Engineer: The target is RNA polymerase subunit sigma-24 from Microbacteriaceae, and the site is a stretch of its helical surface with both nonpolar and charged residues.

Target sequence: MRNRPIPSALRDWVELVVEDNADDLLRYLRRRVAQPEDAADLLGRVLLAIWESSSRLPTTDQDARMWCFGVARNILREHYRHAAKQLALAEGLRDHLRASASAYDGADTTAEANIRSEAVRHAVGALDDRSRELIMLIHWDGFSIAESARILSMNESTARTRHARALKRLEKQLGRGALDPEDTPSTGRRDQPGPSPLLMTLHNVSIHGHGVID

Starting minibinder, 63 residues: MTEGQKLVKFLLMTFIRFYFITGDPIMLHLGLFYARRAAEATGVSLDDVEKIFEKEFKEIEAE

Co-folded model of the target and the binder:
């Protein structure tokens, strides 16, 4: 057990970090569970864990943010472990992605966009667990490859390779309608968002297709 | 405020803000649930949890 060096200043820091990240933490959880009340419950457990472990909270904004998402990921994994080990996490996420597609509230969205969004969610749900987590962290939660690797406790070069492979699998699984990508990445990592049809489709799904209240 | 009261306030503020963002009353129910658990663990009375909730709700509503 680590001693608390400055209880009042440390607690002020915890409150600031949570205030800055709680909305993103809730969105992260909501994307990964089917029931909104489950996501809010997990947030409560995350907040308690952050408070209880506050002496380990890093002192820079970026490091503290990554640490908080690491806590959130651990609590999410434990949540699904109660249901049925790691298999329940994969199945729960796939079910949520399917349910989000059918519960789309796009009164201002075209039928073609709805079909494409559903196809993308289905394809992402079919990825292996680690590749799916990477795609969601990078393209739906907005983390870099390096940040996503930290959250997943994965080597960055491994994350880069898996991300590239996952994009190729998504392009193949989206099938004959996968248009000629105008933009074949020349590197294993894209430094800036490209206008790639796949990347634009992933982005649009993240904005519209989860039924997330954000 | 005691350490326990600060934890209770922290939990309630966070969930009350999410209630106003989402419109979902489950956020208030879960905020109170976790605040009461924290109160039991730290010796904060449930009456104090309710007082803190009412104060924070009014303050956040006015923002």
């Amino acid at each position: 057990m680590r001693n608390r060096p400055i209880p009042s200043a440390l607690r002020d820091w915890v409150e600031l970090v949570v205030e800055d990240n709680a909305d993103d933490l809730l969105r992260y959880l909501r994307r990964r569970v089917a029931q909104p009340e489950d996501a809010a419950d997990l947030l409560g457990r995350v907040l308690l864990a952050i408070w209880e472990s506050s002496s380990r909270l890093p002192t820079t904004d970026q490091d503290a943010r990554m640490w908080c998402f690491g806590v959130a990921r651990n609590i999410l994994r434990e949540h699904y472990r109660h249901a049925a080990k790691q298999l329940a996490l994969a199945e729960g996420l796939r079910d949520h992605l399917r349910a989000s597609a059918s519960a789309y509230d796009g009164a201002d969205t075209t039928a073609e966009a709805n079909i494409r969004s559903e196809a993308v969610r289905h394809a992402v749900g079919a990825l292996d667990d680690r590749s799916r987590e990477l795609i969601m962290l990078i393209h739906w939660d907005g983390f870099s490859i390096a940040e996503s690797a930290r959250i997943l406790s994965m080597n960055e070069s491994t994350a880069r390779t898996r991300h590239a492979r996952a994009l190729k699998r998504l392009e193949k699984q989206l099938g004959r309608g996968a248009l000629d990508p105008e933009d074949t990445p020349s590197t294993g990592r894209r430094d800036q968002p490209g206008p790639s049809p796949l990347l634009m489709t992933l982005h649009n799904v993240s904005i519209h297709g989860h039924g997330v209240i954000d | 405020m005691t350490e326990g009261q600060k934890l209770v306030k922290f939990l309630l503020m966070t969930f009350i803000r999410f209630y106003f963002i989402t419109g979902d009353p489950i956020m208030l129910h879960l905020g109170l649930f976790y605040a009461r658990r924290a109160a039991e663990a730290t010796g904060v009375s449930l009456d104090d949890v309710e007082k803190i909730f009412e104060k924070e709700f009014k303050e956040i509503e006015a923002e």

How do they meet?

Analyst: Everything said here about structure and binding comes from computed predictions, not measurements. The binder's first helix lies against target residues including R11, V18, L26, L47 and W51, while its second covers the stretch from target E37 to L48.

Engineer: With that as the working design, what does the replacement Y34F do in the binder's second helix?

Analyst: It is predicted to weaken binding. Binder Y34 rests against target D41, G44, R45 and L48, and hydrogen-bonds to the side chain and backbone of D41. The variant has no reliable placement, but phenylalanine lacks only the hydroxyl, so those bonds probably matter.

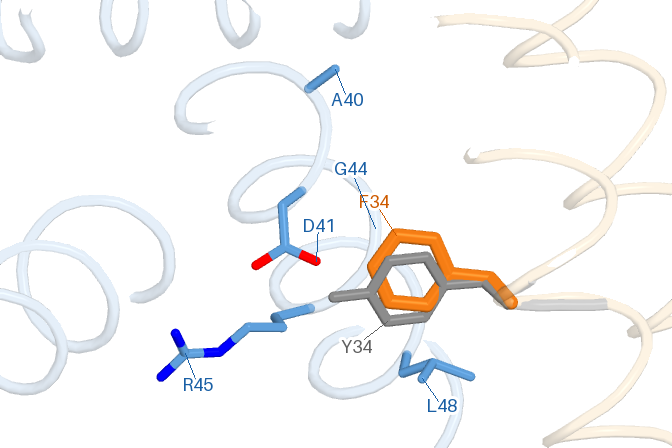
Y34F is overlaid on the earlier pose, with the old side chain gray, the new one orange, and target D41, G44, R45 and L48 blue. Here and below, any dashes link polar atoms that lie close in one sampled model; the text counts only contacts that most of the models share.

Engineer: What about F15W, in the first helix?

Analyst: The predicted effect is negative. Binder F15 lies over target A40 and G44, small residues that leave room for a flat ring. Where tryptophan settles is uncertain, but its double ring may be too large.

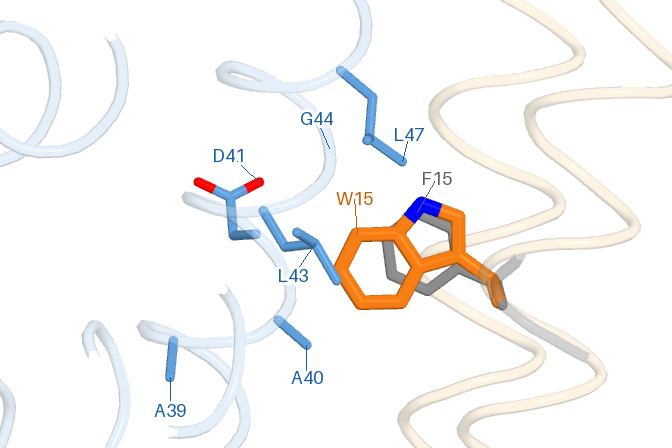
F15W is overlaid on the earlier pose near target A40, L43, G44 and L47.

Engineer: And E3D, near the start of that helix?

Analyst: Predicted binding is about the same, so the working design stays. Binder E3 forms a salt bridge with target R11. The shorter aspartate still touches R11 but loses the bridge, which suggests that the pairing contributes little.

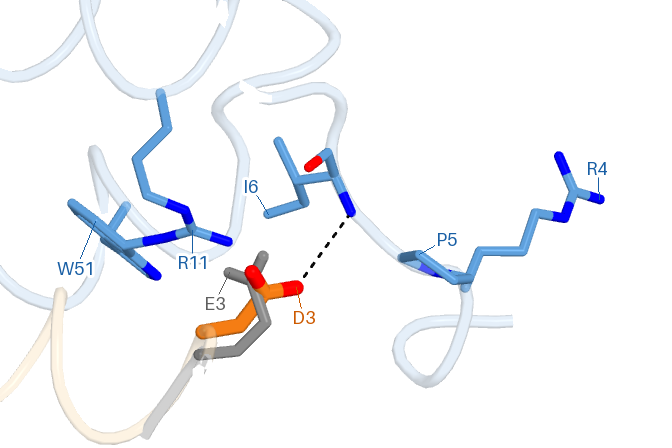
E3D is shown with target R4, R11 and W51.

Engineer: How does F15A fare?

Analyst: This replacement is predicted to weaken binding. No dependable pose emerges, but a methyl group presumably cannot cover target A40 and G44 as the ring does.

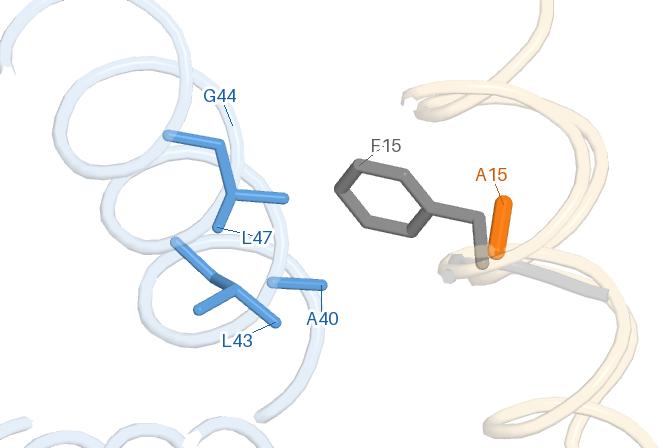
F15A is superimposed on the earlier pose beside target A40, L43, G44 and L47.

Engineer: And F15I?

Analyst: Its predicted effect is negative too, and its contacts are unresolved. Isoleucine is nonpolar but branched, so the surface at target A40 and G44 seems to require a particular shape as well as hydrophobicity.

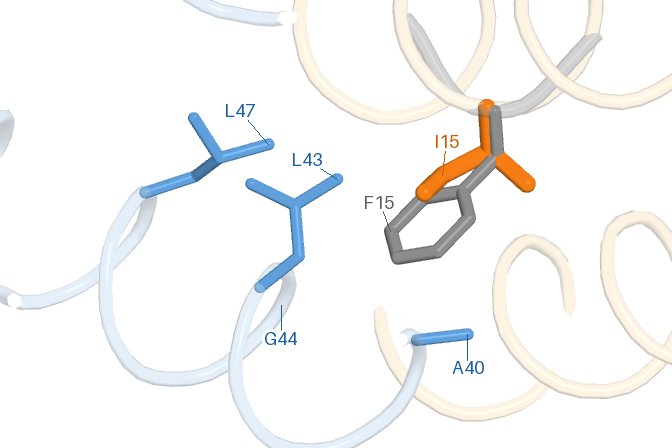
F15I is laid onto the earlier pose with target A40, L43, G44 and L47.

Engineer: What happens with F15D?

Analyst: Binding is predicted to weaken. The variant cannot be placed with confidence, but aspartate would bring a charge against target A40 and G44, probably shedding water without gaining a partner.

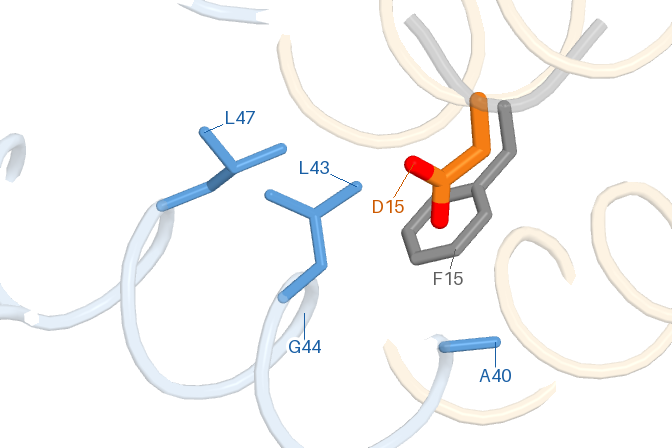
F15D appears with target A40, L43, G44 and L47.

Engineer: What does E3A do?

Analyst: The predicted effect is neutral, and E3 stays. Alanine cannot form the salt bridge to target R11. Although this variant's pose is uncertain, the outcome agrees with E3D in suggesting that the bridge is dispensable.

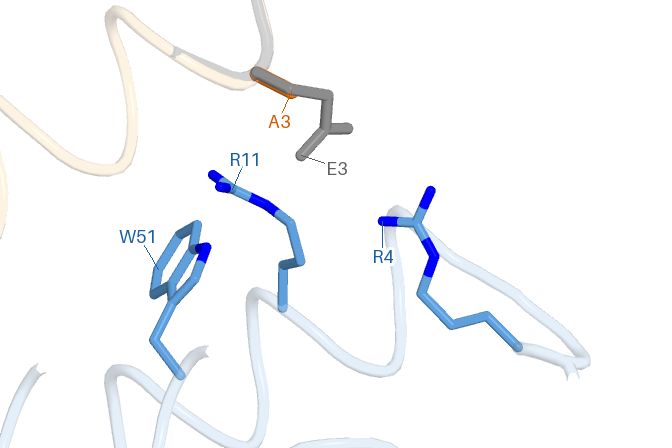
E3A is overlaid on the earlier pose near target R4, R11 and W51.

Engineer: How about T22F in the first helix together with Y34K?

Analyst: The pair is predicted to weaken binding. Binder T22 only grazes target R30 and I213, whereas binder Y34 hydrogen-bonds to target D41. Neither new side chain is reliably located. Losing the tyrosine is a plausible cause, but the two effects cannot be separated.

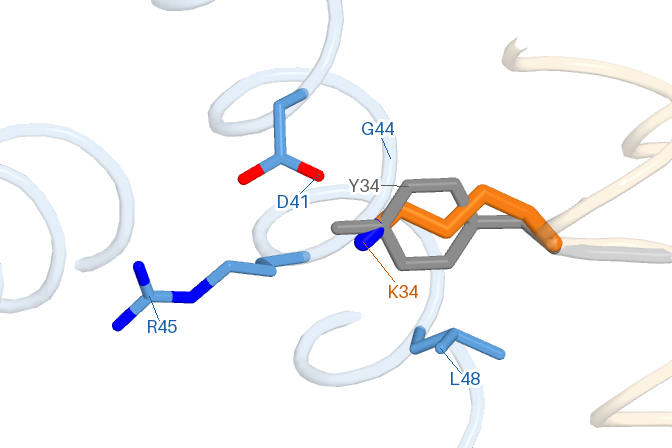
Y34K is laid onto the earlier pose beside target D41, G44, R45 and L48.

Engineer: And F15E with F18W, both in the first helix?

Analyst: Together their predicted effect is negative, with no trustworthy pose. In the working design, F15 covers target A40 and G44, and F18 meets target A22, D23, L26 and L43. A buried charge at the first position, extra bulk at the second, or both could be responsible.

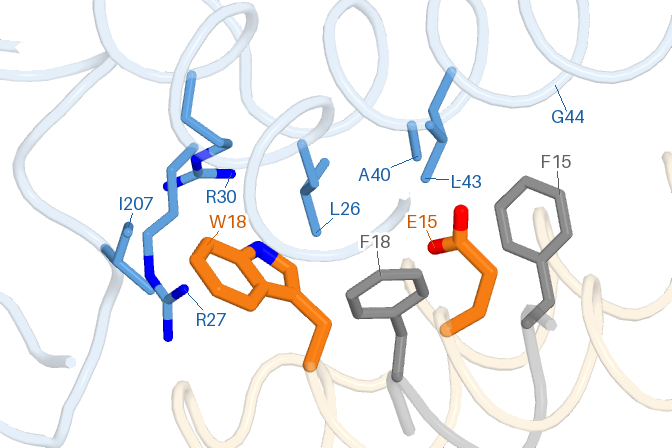
F15E and F18W are shown with target L26, R30, A40, L43 and G44.

Engineer: What comes of F15R?

Analyst: Arginine is predicted to weaken binding. Its placement is unclear, but a flexible, positively charged side chain seems no better suited than aspartate to replacing the ring over target A40 and G44.

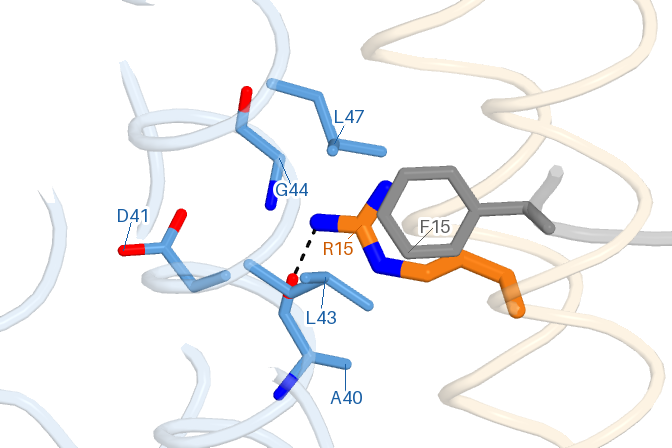
F15R appears beside target A40, D41, L43, G44 and L47.

Engineer: What about R17N in the first helix, combined with Y34K?

Analyst: The predicted effect is negative. Binder R17 only brushes target E19, while lysine at binder position 34 gives up the ring and hydroxyl that engage target D41. The new contacts are uncertain. Both variants containing Y34K fare worse, which casts suspicion on it, though neither isolates it.

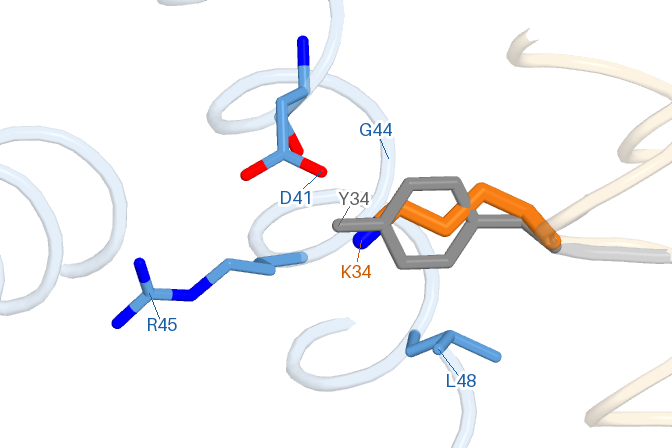
Y34K is superimposed on the earlier pose with target D41, G44, R45 and L48.

Engineer: How does K6I, in the first helix, turn out?

Analyst: It is predicted to weaken binding. Binder K6 lies against target R11, so removing one of two neighboring positive charges might seem helpful. Isoleucine has no dependable placement, and the contacts do not explain the loss.

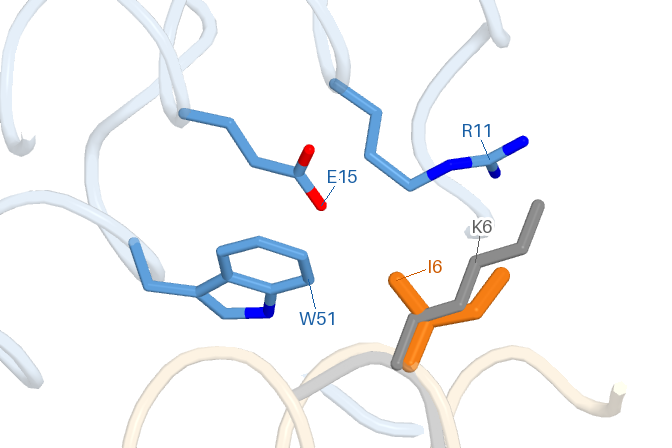
K6I is shown with target R11, E15 and W51.

Engineer: And F10Q with R17V, along the same helix?

Analyst: For this pair the predicted effect is negative. Binder F10 nestles among target E15, V18, L47 and W51, while binder R17 hardly reaches target E19. Polar glutamine may suit that largely nonpolar patch poorly, but the pose is unresolved and valine could contribute.

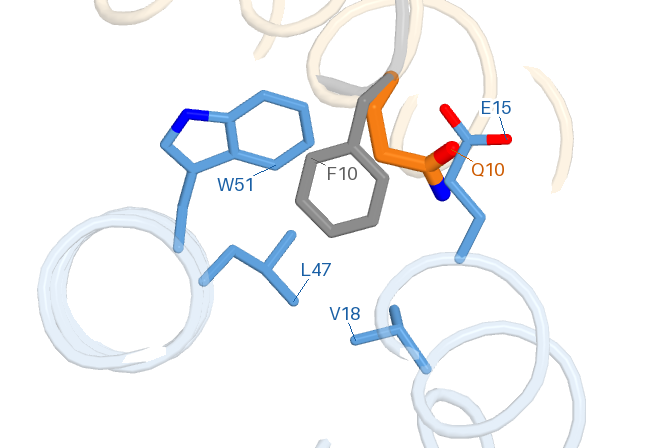
F10Q is overlaid on the earlier pose among target E15, V18, L47 and W51.

Engineer: What does L30F do in the second helix?

Analyst: It is predicted to strengthen binding greatly, and this variant becomes the working design. Binder L30 touches only target A40, whereas phenylalanine spans E37, A40 and D41. Elsewhere, binder F15 gains contact with target L43, and binder M27 with target L26. The broader ring probably fills spare room and helps both helices seat more closely.

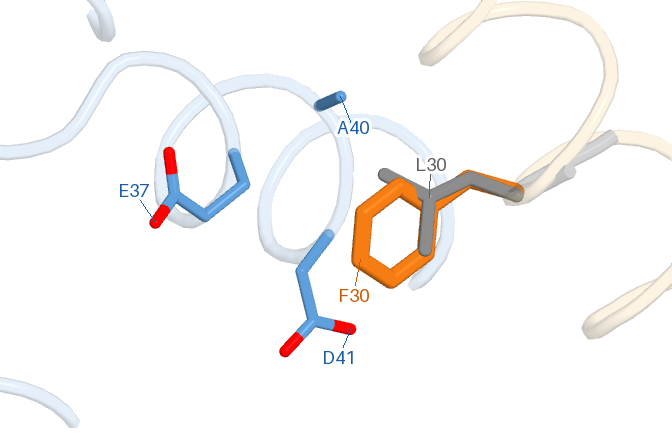
L30F appears with target E37, A40 and D41.

Engineer: How about F18L with T42N, one in each helix?

Analyst: The predicted effect is positive, and both join L30F in the working design. Binder L18 keeps the contacts with target A22, D23 and L26 but loses L43. Binder position 42 makes no consistent target contact before or after. Binder T14, R17 and I21 gain contacts with target V18, E19 and D23, respectively. The smaller leucine may let the first helix settle closer, although neither replacement can take the credit alone.

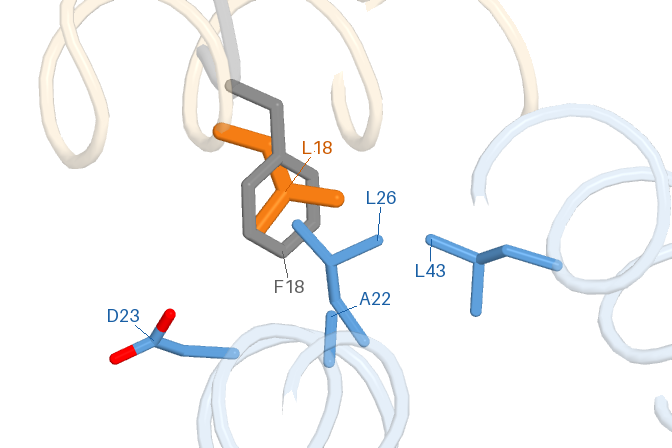
F18L is shown beside target A22, D23, L26 and L43.

Engineer: And F15Y?

Analyst: Predicted binding is essentially unchanged, so F15 stays. In this working design it lies against target L43, G44 and L47. Tyrosine keeps those contacts and adds hydrogen bonds to the backbone of target A40 and G44, which may only repay the cost of burying its hydroxyl. A single six-membered aromatic ring seems to be what fits, though the other replacements here were made in the starting design.

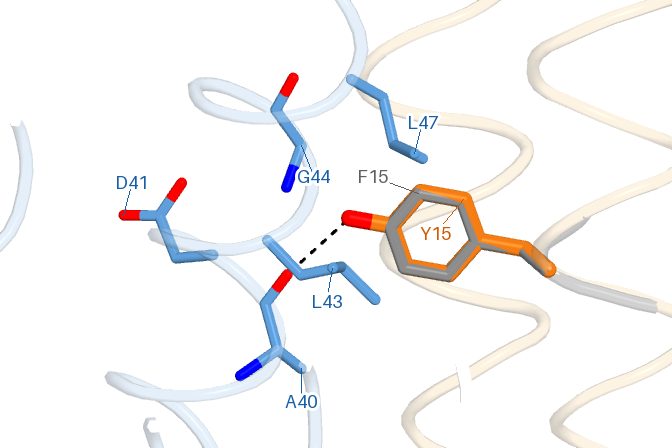
F15Y appears with target A40, L43, G44 and L47.

Engineer: Which design is best overall?

Analyst: The one carrying L30F, F18L and T42N. It is predicted to bind far better than the start, with a confidently modelled interface.

Its sequence: MTEGQKLVKFLLMTFIRLYFITGDPIMLHFGLFYARRAAEANGVSLDDVEKIFEKEFKEIEAE

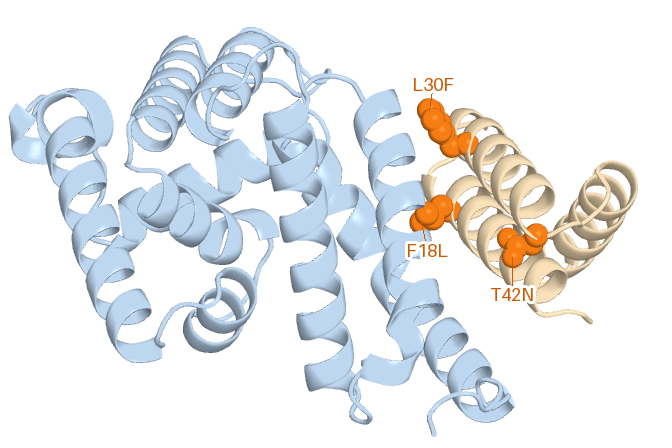
The whole final complex shows the target in pale blue and the binder in pale orange, with the side chains changed by F18L, L30F and T42N as orange spheres.

Engineer: What does this target want from a binder?

Analyst: The predictions favor aromatic rings along the target helix that runs through E37 to W51. On the binder, that means phenylalanine at 30 over target A40, phenylalanine or tyrosine at 15 over target G44, and tyrosine at 34 to hydrogen-bond with target D41. With less certainty, since the evidence comes from paired replacements, they favor binder F10 against target V18, L47 and W51, and leucine at binder position 18 against target A22 and L26.

At the edge, binder position 3 tolerates losing its salt bridge, while lysine is preferred to isoleucine at 6. Binder R17 and D24 form salt bridges with target E19 and R30 in the final model, though no variant isolates their value. The predictions argue against removing the hydroxyl of binder Y34, and against small, branched, charged or oversized side chains at binder position 15.